# Reading an antibody interface with a DUF1883 domain-containing protein

Target sequence: MSNFIHSREFLSAGDIVIVECDHQCNVRVMDDANFQDYRRGGQHRYYGGFYQRLPARIAIPHDGYWNTTIDLGGGRANIRYNIGYLKNRAA

Starting antibody, heavy and light variable domains: VH: EVQLVESGGGLVQPGGSLRLSCAASGFTYDNYWTHWVRQAPGKGLEWVAKIDTYNGNTYYADSVKGRFTISADTSKNTAYLQMNSLRAEDTAVYYCSRRVNGQNYYSELYWGQGTLVTVSS VL: DIQMTQSPSSLSASVGDRVTITCRASQDIYSFLAWYQQKPGKAPKLLIYSADNLQSGVPSRFSGSRSGTDFTLTISSLQPEDFATYYCQQDTLFRPWTFGQGTKVEIK

A model of the two together, with the target as the first chain:
């Protein structure tokens, strides 16, 4: 029953999640534990929020697996989007 | 497995028309873009047109605007490119490509093998 | 529209060489850039998406990187099957696809 878009990625401190979307939306970045709380509709902690202006840019505070979600506040799932990661790690 | 097969290419005189088809098999998504991309002999890739199969919106390169029409018939899992008022510079291999929306990126990008259009007197 | 300037237009290399190909976007495209390989008579094959993500089934000798609007495709040790033409492509949400002009990698 989840009306959200989700991507999980290993990211390092200082990496940036970037989101393009054709509608204003909520963009949240959270660890695995908070993502499970998000899925259950519970209280959770995240970076980001509601974006009227896109792209959204969200900085990663420490290394780990991070979950990016896009939702319209219980609305539609038929939006056009790109989720990308700006990684500054050397090759 | 997913396959895209283009057809309808051939030899046509300037000012003529052709209709290209892109038939998909094994493709079950209902929210995706279909693109047409062409490549003139010995040249690079050039985007031509796209259609959003969910909302029906269409977009065209300036070089083909007013002459080409992209369309889709989802009941036949097929997209079309109607090409009118053809010119010599339209000579190319025409590829179709599908990019699924709302899924994991790029793991759901597909290309056909192309169909040759030759515009020559 | 966003122009993609790709260099070099061609290069000659030997099996085992490290090869780099660069692409510059005329505007910020964030990480939304793909790299394709194309062999004569074949459709383009996706190698790298979102600047640095390796497509499934593509050998690990291929890698991508980004610095601002400059993007690099690297082949760490060139193999006989890698002689082909390579294209970059921007894939931002709101702009039509645009491709670099291509880089032909030839046997030395």
């Amino acid at each position: 029953m989840s009306n959200f878009i989700h991507s999980r990625e290993f990211l390092s401190a200082g990496d940036i999640v970037i989101v393009e979307c054709d509608h204003q939306c909520n963009v949240r970045v959270m660890d695995d534990a908070n993502f499970q709380d998000y899925r259950r509709g519970g209280q959770h902690r995240y970076y980001g929020g509601f974006y009227q202006r896109l792209p959204a840019r969200i900085a990663i505070p420490h290394d780990g697996y991070w979950n990016t979600t896009i939702d319209l506040g219980g609305g539609r799932a038929n939006i056009r989007y790109n989720i990308g990661y700006l990684k500054n790690r050397a090759a | 497995e997913v396959q895209l097969v283009e057809s309808g290419g051939g030899l046509v005189q300037p000012g003529g028309s052709l209709r290209l088809s892109c038939a998909a098999s094994g493709f079950t998504y209902d929210n995706y873009w279909t693109h047409w991309v062409r490549q003139a002999p010995g040249k690079g890739l050039e985007w031509v047109a796209k259609i959003d199969t969910y909302n029906g919106n269409t977009y065209y390169a300036d070089s083909v605007k007013g002459r080409f029409t992209i369309s889709a018939d989802t009941s036949k899992n097929t997209a079309y490119l109607q090409m009118n008022s053809l010119r010599a510079e339209d000579t190319a291999v025409y590829y179709c490509s599908r990019r699924v929306n709302g899924q994991n990126y790029y793991s759901e990008l597909y290309w056909g093998q192309g169909t040759l259009v030759t515009v020559s007197s | 529209d966003i122009q993609m300037t790709q260099s070099p237009s061609s290069l000659s290399a030997s099996v085992g060489d490290r090869v780099t190909i660069t692409c510059r976007a005329s505007q910020d495209i964030y990480s939304f850039l793909a790299w394709y390989q194309q062999k004569p008579g074949k459709a383009p094959k996706l190698l790298i998406y979102s600047a640095d993500n390796l497509q499934s089934g593509v050998p690990s000798r291929f890698s991508g990187s980004r610095s601002g609007t400059d993007f690099t495709l690297t082949i760490s040790s060139l193999q006989p099957e890698d002689f082909a033409t390579y294209y970059c492509q921007q894939d931002t949400l709101f702009r039509p696809w645009t491709f670099g002009q291509g880089t032909k990698v030839e046997i030395k």

The target was a DUF1883 domain-containing protein, possibly just one domain of it. The starting antibody covered a stretch running from the target's Asn78–Arg80 loop into the Tyr81–Leu86 strand, along with nearby Ile18, Glu20, Cys21, Asp22 and Pro55. The heavy chain gathered around the loop, while the light chain lay across the strands.

Numbering is sequential along each chain. Residues marked heavy or light belong to the antibody, and all others to the target. Every structure and outcome here was computed by a prediction model, with nothing measured in a laboratory. Each mutant was built from, and compared with, the best design so far, called the parent.

## The light CDR3 backbone and the edges of the site

The first mutant had glycine in place of heavy Asn31, leucine in place of heavy Gly102, and prolines in place of light Asp91 and Leu93. Heavy Asn31 had hydrogen-bonded to Arg80, and heavy Gly102 had grazed Tyr81. The backbones of light Asp91 and Leu93 had bonded to Asn82 and Glu20 respectively, with the leucine also resting against Glu20, Cys21, Arg80 and Tyr81. With these mutations, predicted binding was greatly diminished, and the model could not place the antibody reliably. Proline restricts the backbone and lacks an amide hydrogen, so it may have disrupted this loop, though no mutation was isolated.

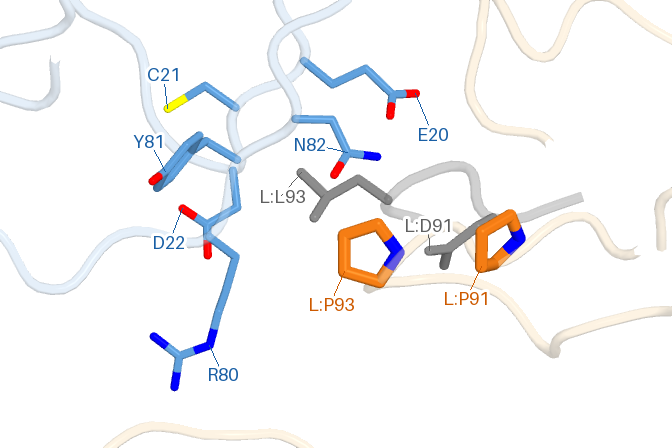
Prolines at light 91 and 93, overlaid on the parent's pose near Glu20, Arg80 and Asn82, with old side chains gray, new ones orange and target residues blue. In every panel, a dashed line is a polar contact in that particular model; some don't hold up in repeat predictions, and the text doesn't count them.

Next came threonine in place of heavy Tyr54, lysine in place of light Ser31 and tyrosine in place of light Asp52. Heavy Tyr54 had leaned on Asn78 and hydrogen-bonded to it. Light Ser31 had skimmed Ile18 and Gly84–Leu86, and light Asp52 had skimmed Lys87. The combination appeared to impair modelled binding severely, leaving no dependable pose. Threonine's shorter reach toward Asn78 was one possible cause.

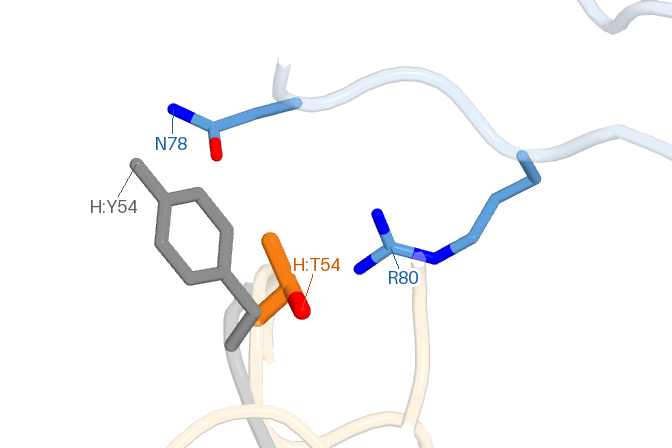
Threonine at heavy 54, overlaid on the parent's pose beside Asn78 and Arg80.

## Light CDR1 and the heavy contacts with Arg80

Another mutant combined glutamate in place of heavy Asn31, leucine in place of light Phe32 and lysine in place of light Asn53. These had supplied, respectively, a hydrogen bond to Arg80, packing against Glu20 and Asn82–Gly84, and a glancing contact with Glu9. The model classed it as strongly affinity-lowering and found no convincing arrangement. Losing the flat phenyl ring may have mattered, but this mutant could not establish that.

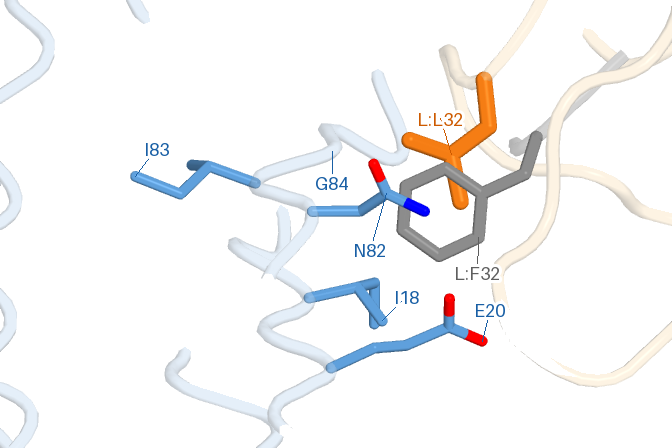
Leucine at light 32 with Ile18, Glu20 and Asn82–Gly84.

Leucine in place of heavy Tyr105 was then joined by histidine, valine and methionine in place of light Tyr30, Asn53 and Leu93. Heavy Tyr105 had rested on Asn82, and light Tyr30 on Ile18 and Pro55. Light Asn53 had brushed Glu9, while light Leu93 had sat among Glu20, Cys21, Arg80 and Tyr81. Per the model, binding moved sharply downward, and the pose became uncertain. Several packing surfaces had changed together, so their effects were inseparable.

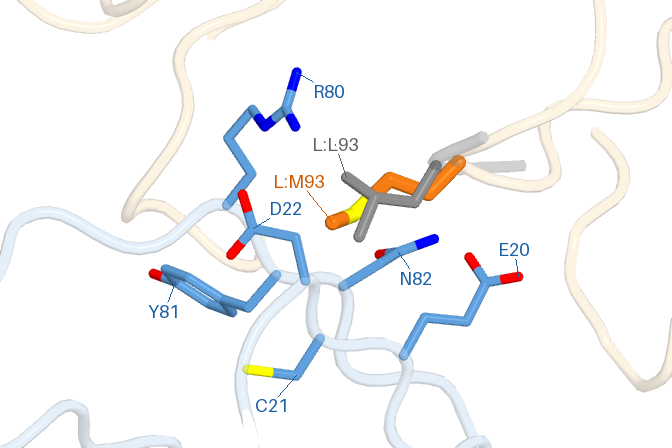
Methionine at light 93 with Glu20–Asp22 and Arg80–Asn82.

A single mutation put aspartate in place of light Ser31, which had only skirted Ile18 and Gly84–Leu86. Its predicted effect on binding was a large reduction, with no trustworthy pose. Such faint original contacts did not explain so large a loss.

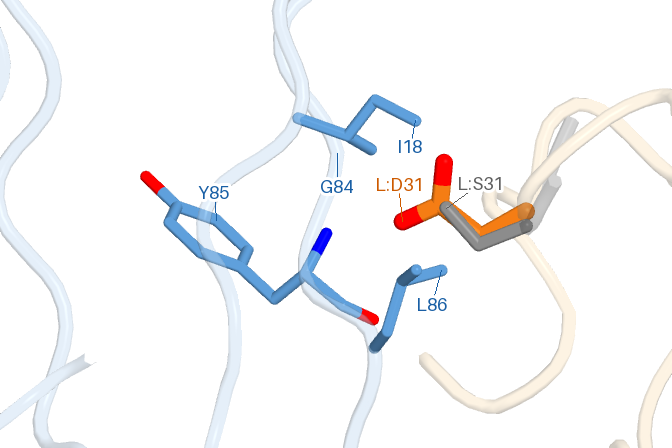
Aspartate at light 31, overlaid on the parent's pose near Ile18 and Gly84–Leu86.

On the other chain, aspartate was tried in place of heavy Asn31, a hydrogen-bonding partner of Arg80. What this produced was essentially unaltered predicted binding, and the parent was kept. Despite its complementary charge, the aspartate made no lasting target contact. Light Ser31 gained a hydrogen bond to the Tyr85 backbone and light Asp52 a salt bridge to Lys87, perhaps offsetting the loss.

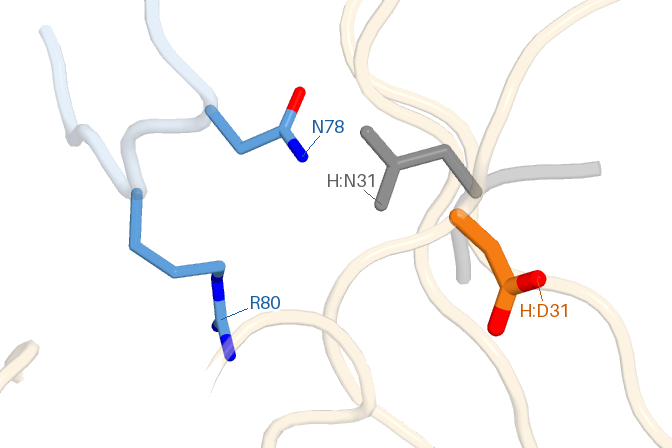
Aspartate at heavy 31 with Asn78 and Arg80.

## The aromatic side chains

Aspartate, serine and asparagine were introduced in place of light Tyr30, Phe32 and Asp91 respectively. The rings had covered Ile18, Pro55, Glu20 and Asn82–Gly84, and the light Asp91 backbone had bonded to Asn82. In their presence, modelled binding appeared much diminished, and no pose was convincing. Small polar groups probably could not replace the surface those rings had buried.

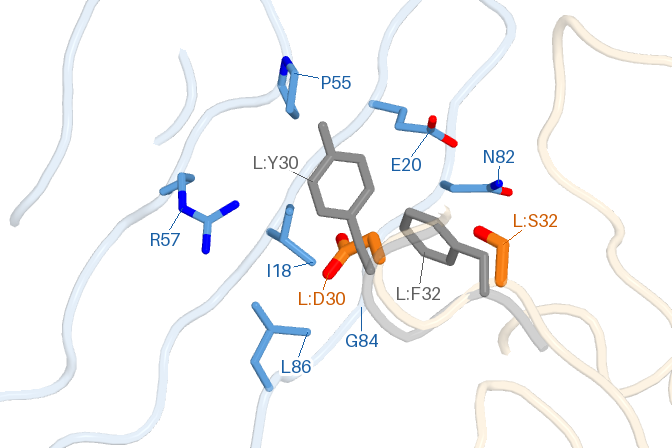
Aspartate at light 30 and serine at light 32, overlaid on the parent's pose near Ile18, Glu20, Pro55 and Asn82.

Leucine in place of light Phe32 was then tested alone, altering the side chain that lay over Glu20 and Asn82–Gly84. It appeared to impair predicted binding badly, leaving the antibody's placement unresolved. This mutation was therefore sufficient for a large loss. Glycine has no side chain, so Gly84 exposes a flat patch of strand that plausibly suited a ring better than a branched leucine.

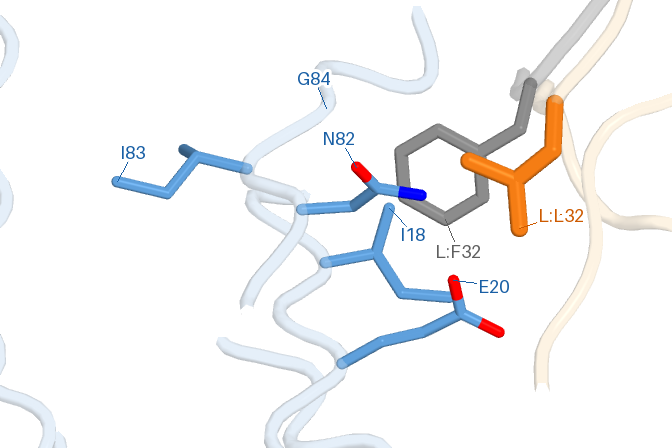
Leucine at light 32, overlaid on the parent's pose with Ile18, Glu20 and Asn82–Gly84.

Methionine in place of light Tyr30 changed only the residue resting on Ile18 and Pro55. The prediction marked it as strongly affinity-lowering, without a reliable pose. Again, hydrophobicity alone seemed insufficient. Aromatic rings pack well against proline, and a flexible methionine probably offered a poorer surface.

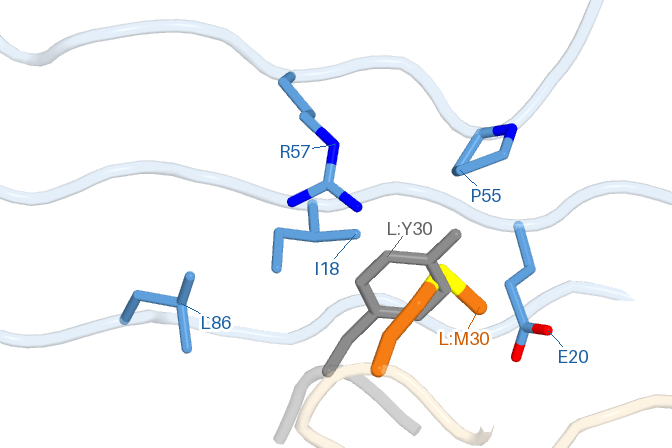
Methionine at light 30 with Ile18, Pro55 and Leu86.

The following mutant carried phenylalanine in place of heavy Trp33, tyrosine in place of light Phe32 and arginine in place of light Phe94. The old rings had met Arg80, the Glu20 and Asn82–Gly84 patch, and Asp22 respectively. Computed binding moved far downward, and the model settled on no clear pose. Even an added hydroxyl at light 32 might have crowded the strand, although either companion mutation could have been responsible.

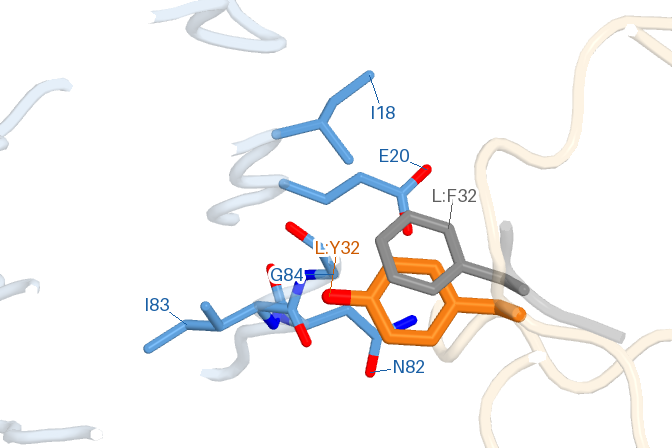
Tyrosine at light 32, overlaid on the parent's pose near Glu20 and Asn82–Gly84.

Glutamate in place of heavy Asp52 came with serine in place of light Phe32 and tryptophan in place of light Asn53. Heavy Asp52 had formed a salt bridge with Arg80, light Phe32 had covered its strand patch, and light Asn53 had grazed Glu9. The predicted effect was a steep reduction in binding, with no secure placement. Because the sensitive phenylalanine was also removed, this said little about whether a longer acid could serve Arg80.

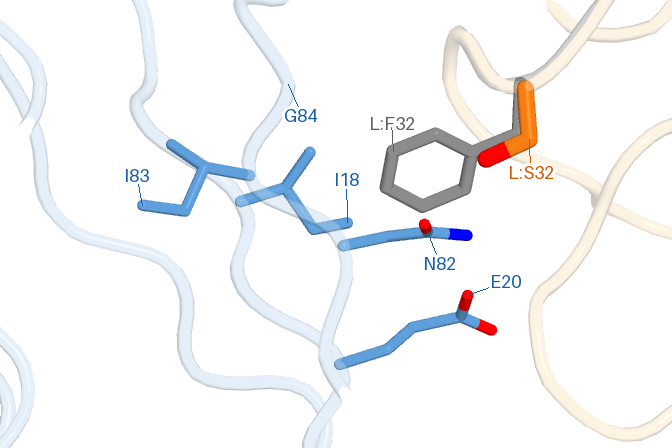
Serine at light 32, overlaid on the parent's pose near Ile18, Glu20 and Asn82–Gly84.

## Heavy CDR3 and the Tyr81–Tyr85 stretch

Glutamine was put in place of heavy Asn101, which had hydrogen-bonded to the Ile79 backbone and pressed against Arg80. What it produced was tighter predicted binding, and this mutant became the parent. The glutamine lay against Tyr81 instead. Heavy Gln103 gave up its backbone bond to Tyr81, but both it and heavy Tyr105 formed backbone-to-backbone hydrogen bonds with His6, and the tyrosine also reached Ser7. One extra methylene seemed to have let the loop settle differently.

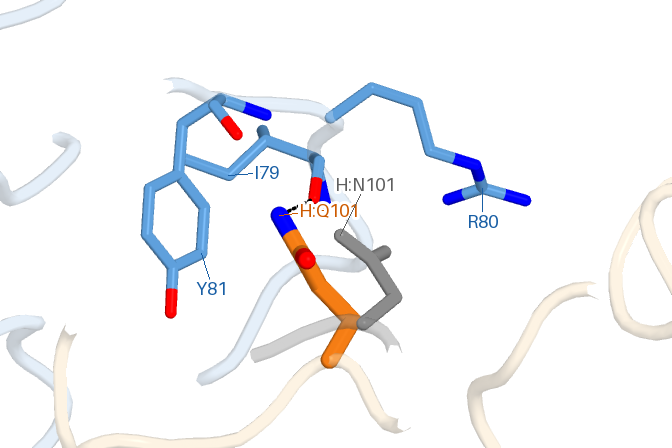
Glutamine at heavy 101 with Ile79, Arg80 and Tyr81.

Asparagine was then restored in place of heavy Gln101, alongside phenylalanine in place of heavy Tyr105, glycine in place of heavy Tyr106 and phenylalanine in place of light Thr92. Heavy Gln101 had lain on Tyr81. Heavy Tyr105 had bonded to the His6 and Ile83 backbones and contacted Ser7 and Tyr81–Ile83. Heavy Tyr106 had lacked a steady partner, and light Thr92 had brushed Glu20 and Asn82. With these mutations, predicted binding was greatly diminished and the pose was in doubt. The reversion probably contributed, but the other mutations may well have deepened the loss.

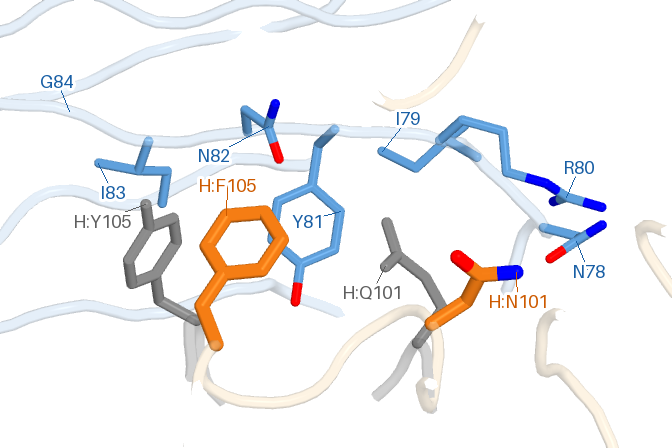
Asparagine at heavy 101 and phenylalanine at heavy 105, overlaid on the parent's pose along Asn78–Gly84.

Another mutant had arginine in place of light Ser31 and tyrosines in place of light Phe32 and Thr92. In this parent, the serine had bonded to the Tyr85 backbone, the phenylalanine had covered Ile18, Glu20 and Asn82–Gly84, and the threonine had grazed Glu20 and Asn82. The set appeared to impair modelled binding heavily, yielding no credible pose. Every replacement was larger, suggesting crowding against the strands.

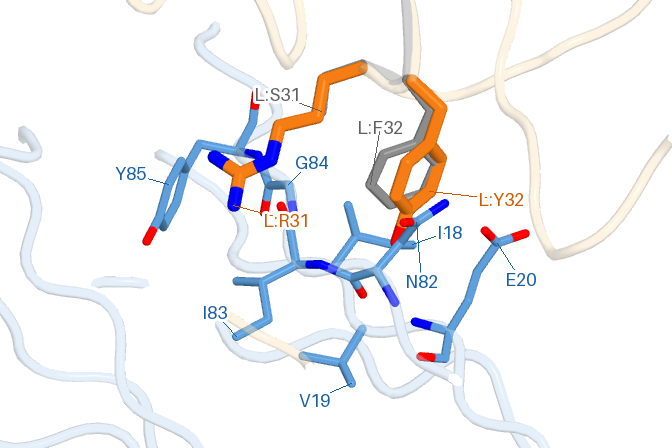
Arginine at light 31 and tyrosine at light 32, overlaid on the parent's pose near Ile18, Glu20 and Asn82–Tyr85.

Aspartates in place of heavy Asn31 and light Ser31 were next combined with tyrosine in place of heavy Trp33 and lysine in place of heavy Tyr106. Heavy Asn31 had bonded to Asn78 and Arg80, light Ser31 had bonded to the Tyr85 backbone, and heavy Trp33 had rested on Arg80. Heavy Tyr106 had held no steady contact. The model classed this mutant as affinity-enhancing, and it became the parent.

Heavy Asp31 kept the Asn78 bond and formed a salt bridge with Arg80, against which heavy Tyr33 still lay. Heavy Lys106 bonded to the Ile83 backbone. Light Asp31 retained the Tyr85 bond and nestled against Gly84 and Tyr85, while light Tyr30 reached Leu86. The heavy loop's His6 and Ser7 contacts disappeared. No single mutation could be credited. Alone in the starting design, heavy Asp31 had been neutral and light Asp31 very damaging, so context evidently mattered.

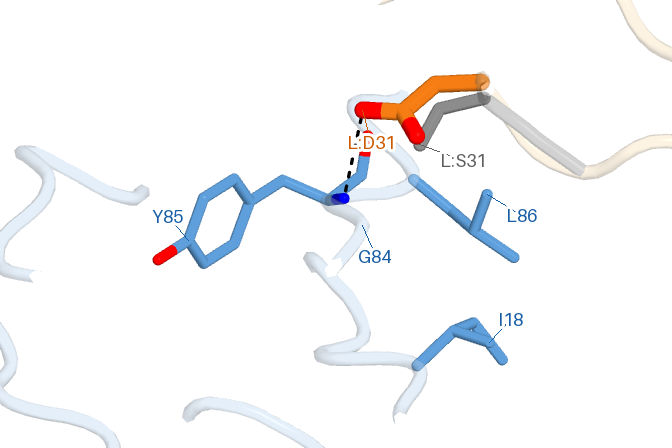
Aspartate at light 31 with Ile18 and Gly84–Leu86.

## Light CDR3 around Glu20 and Asn82

Glutamine in place of heavy Arg99 accompanied threonine, lysine and methionine in place of light Asp28, Asp91 and Leu93. Heavy Arg99 had by then only grazed Asn82, and light Asp28 had grazed Arg57. Light Asp91 and Leu93 had held their backbone bonds to Asn82 and Glu20, with the leucine packed as before. Per the model, binding moved downward, and the parent stayed.

Both backbone bonds survived, and light Met93 extended to Asp22, but heavy Gln99 and light Thr28 found no steady partners. Light Phe32 and Phe94 added contacts with Ile18 and Glu20 respectively. Heavy Asp52 came close to the target's Asp22, and repulsion between those acids may have outweighed the extra packing.

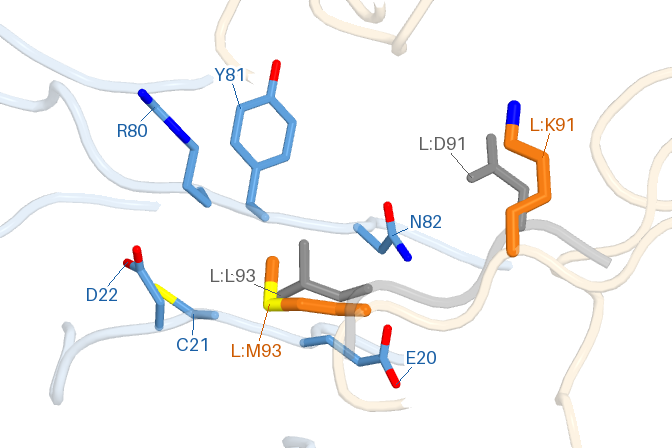
Lysine at light 91 and methionine at light 93 with Glu20–Asp22 and Arg80–Asn82.

Asparagine was tried alone in place of light Thr92, which had lightly touched Glu20 and Asn82. The predicted effect on binding was a reduction, so it was not kept. The asparagine hydrogen-bonded to both residues, the light Leu93 backbone switched from Glu20 to Asn82, and light Phe94 gained packing on Glu20 and Cys21. However, light Asp91 lost its Asn82 bond and light Phe32 left Glu20. The new bonds seemed to have displaced a better arrangement.

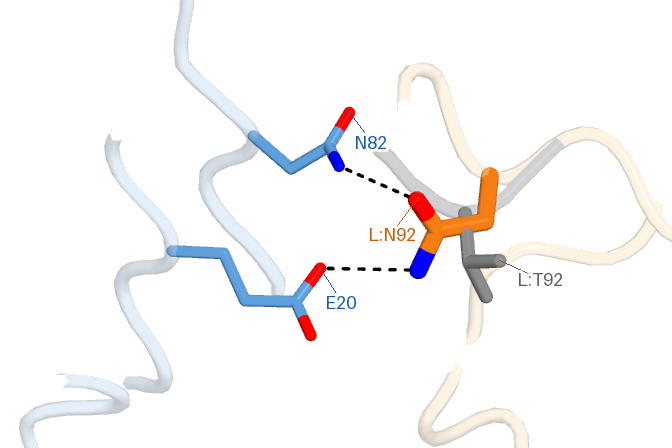
Asparagine at light 92 with Glu20 and Asn82.

## The outer positions of heavy CDR3

Glycines in place of heavy Gln103 and Ser107 were combined with isoleucine in place of heavy Leu109. The glutamine had just brushed Tyr81, and the others had made no sustained target contact. What these mutations produced was tighter predicted binding, and the mutant became the parent.

None of the new residues held a steady contact. Heavy Tyr32 came to rest on Arg80 and heavy Lys106 bonded to the Arg8 backbone, while the heavy Asp31 salt bridge and the light Tyr30 contact with Leu86 were lost. The benefit was presumably indirect, perhaps because glycine allowed the loop a more comfortable shape, though the mutations were never separated.

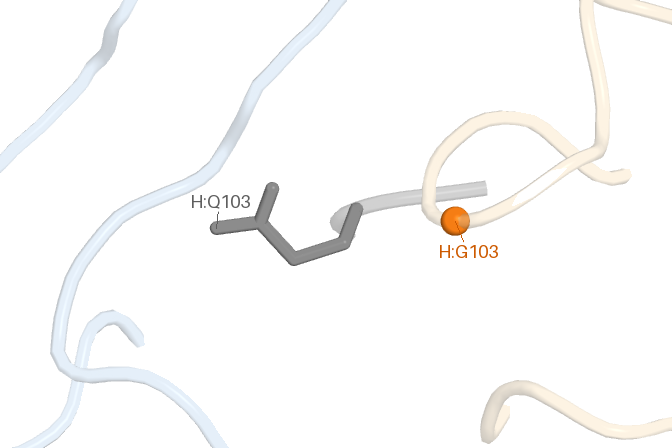
Glycine at heavy 103, with the earlier antibody overlaid on the new pose and no target residue near enough to draw.

## What the target asked of a binder

That mutant was the best design overall, with a confidently modelled interface and predicted binding far better than the start's. It carried heavy Asp31, Tyr33, Gln101, Gly103, Lys106, Gly107 and Ile109, together with light Asp31.

Its sequence was: VH: EVQLVESGGGLVQPGGSLRLSCAASGFTYDDYYTHWVRQAPGKGLEWVAKIDTYNGNTYYADSVKGRFTISADTSKNTAYLQMNSLRAEDTAVYYCSRRVQGGNYKGEIYWGQGTLVTVSS VL: DIQMTQSPSSLSASVGDRVTITCRASQDIYDFLAWYQQKPGKAPKLLIYSADNLQSGVPSRFSGSRSGTDFTLTISSLQPEDFATYYCQQDTLFRPWTFGQGTKVEIK

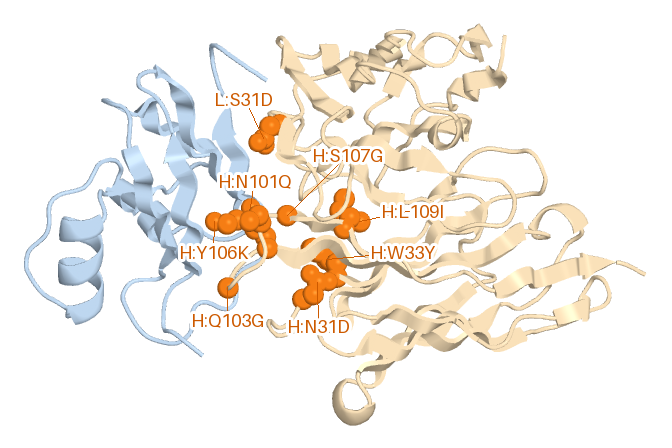
The whole final complex, with the target pale blue, the antibody pale orange and side chains that differ from the start as orange spheres.

The predictions favored flat aromatic surfaces against the target's strands: light Phe32 over Glu20 and Asn82–Gly84, and light Tyr30 over Ile18 and Pro55. Light Leu93 and Phe94 added packing around Glu20–Asp22, while the backbones of light 91 and 93 bonded to Asn82 and Glu20. Light Asp31 met the Tyr85 backbone, though it was accepted only alongside other mutations, and light Arg66 rested on Leu86.

On the heavy side, the favored design surrounded Arg80 with an acid, heavy Asp52, and the rings of heavy Tyr32 and Tyr33. Heavy Tyr54 and Arg99 hydrogen-bonded to Asn78 and Asn82 respectively, although none of these residues was tested alone. Glutamine was preferred to asparagine at heavy 101, where it finally engaged Tyr81 and Ile83, and heavy Lys106 reached the Arg8 backbone.

The predictions weighed most clearly against trading the light 30 and 32 rings for aliphatic side chains, and against asparagine at light 92. More tentatively, they disfavored prolines at light 91 and 93, extra bulk at light 31, 32 and 92, and bringing an acid close to the target's Asp22.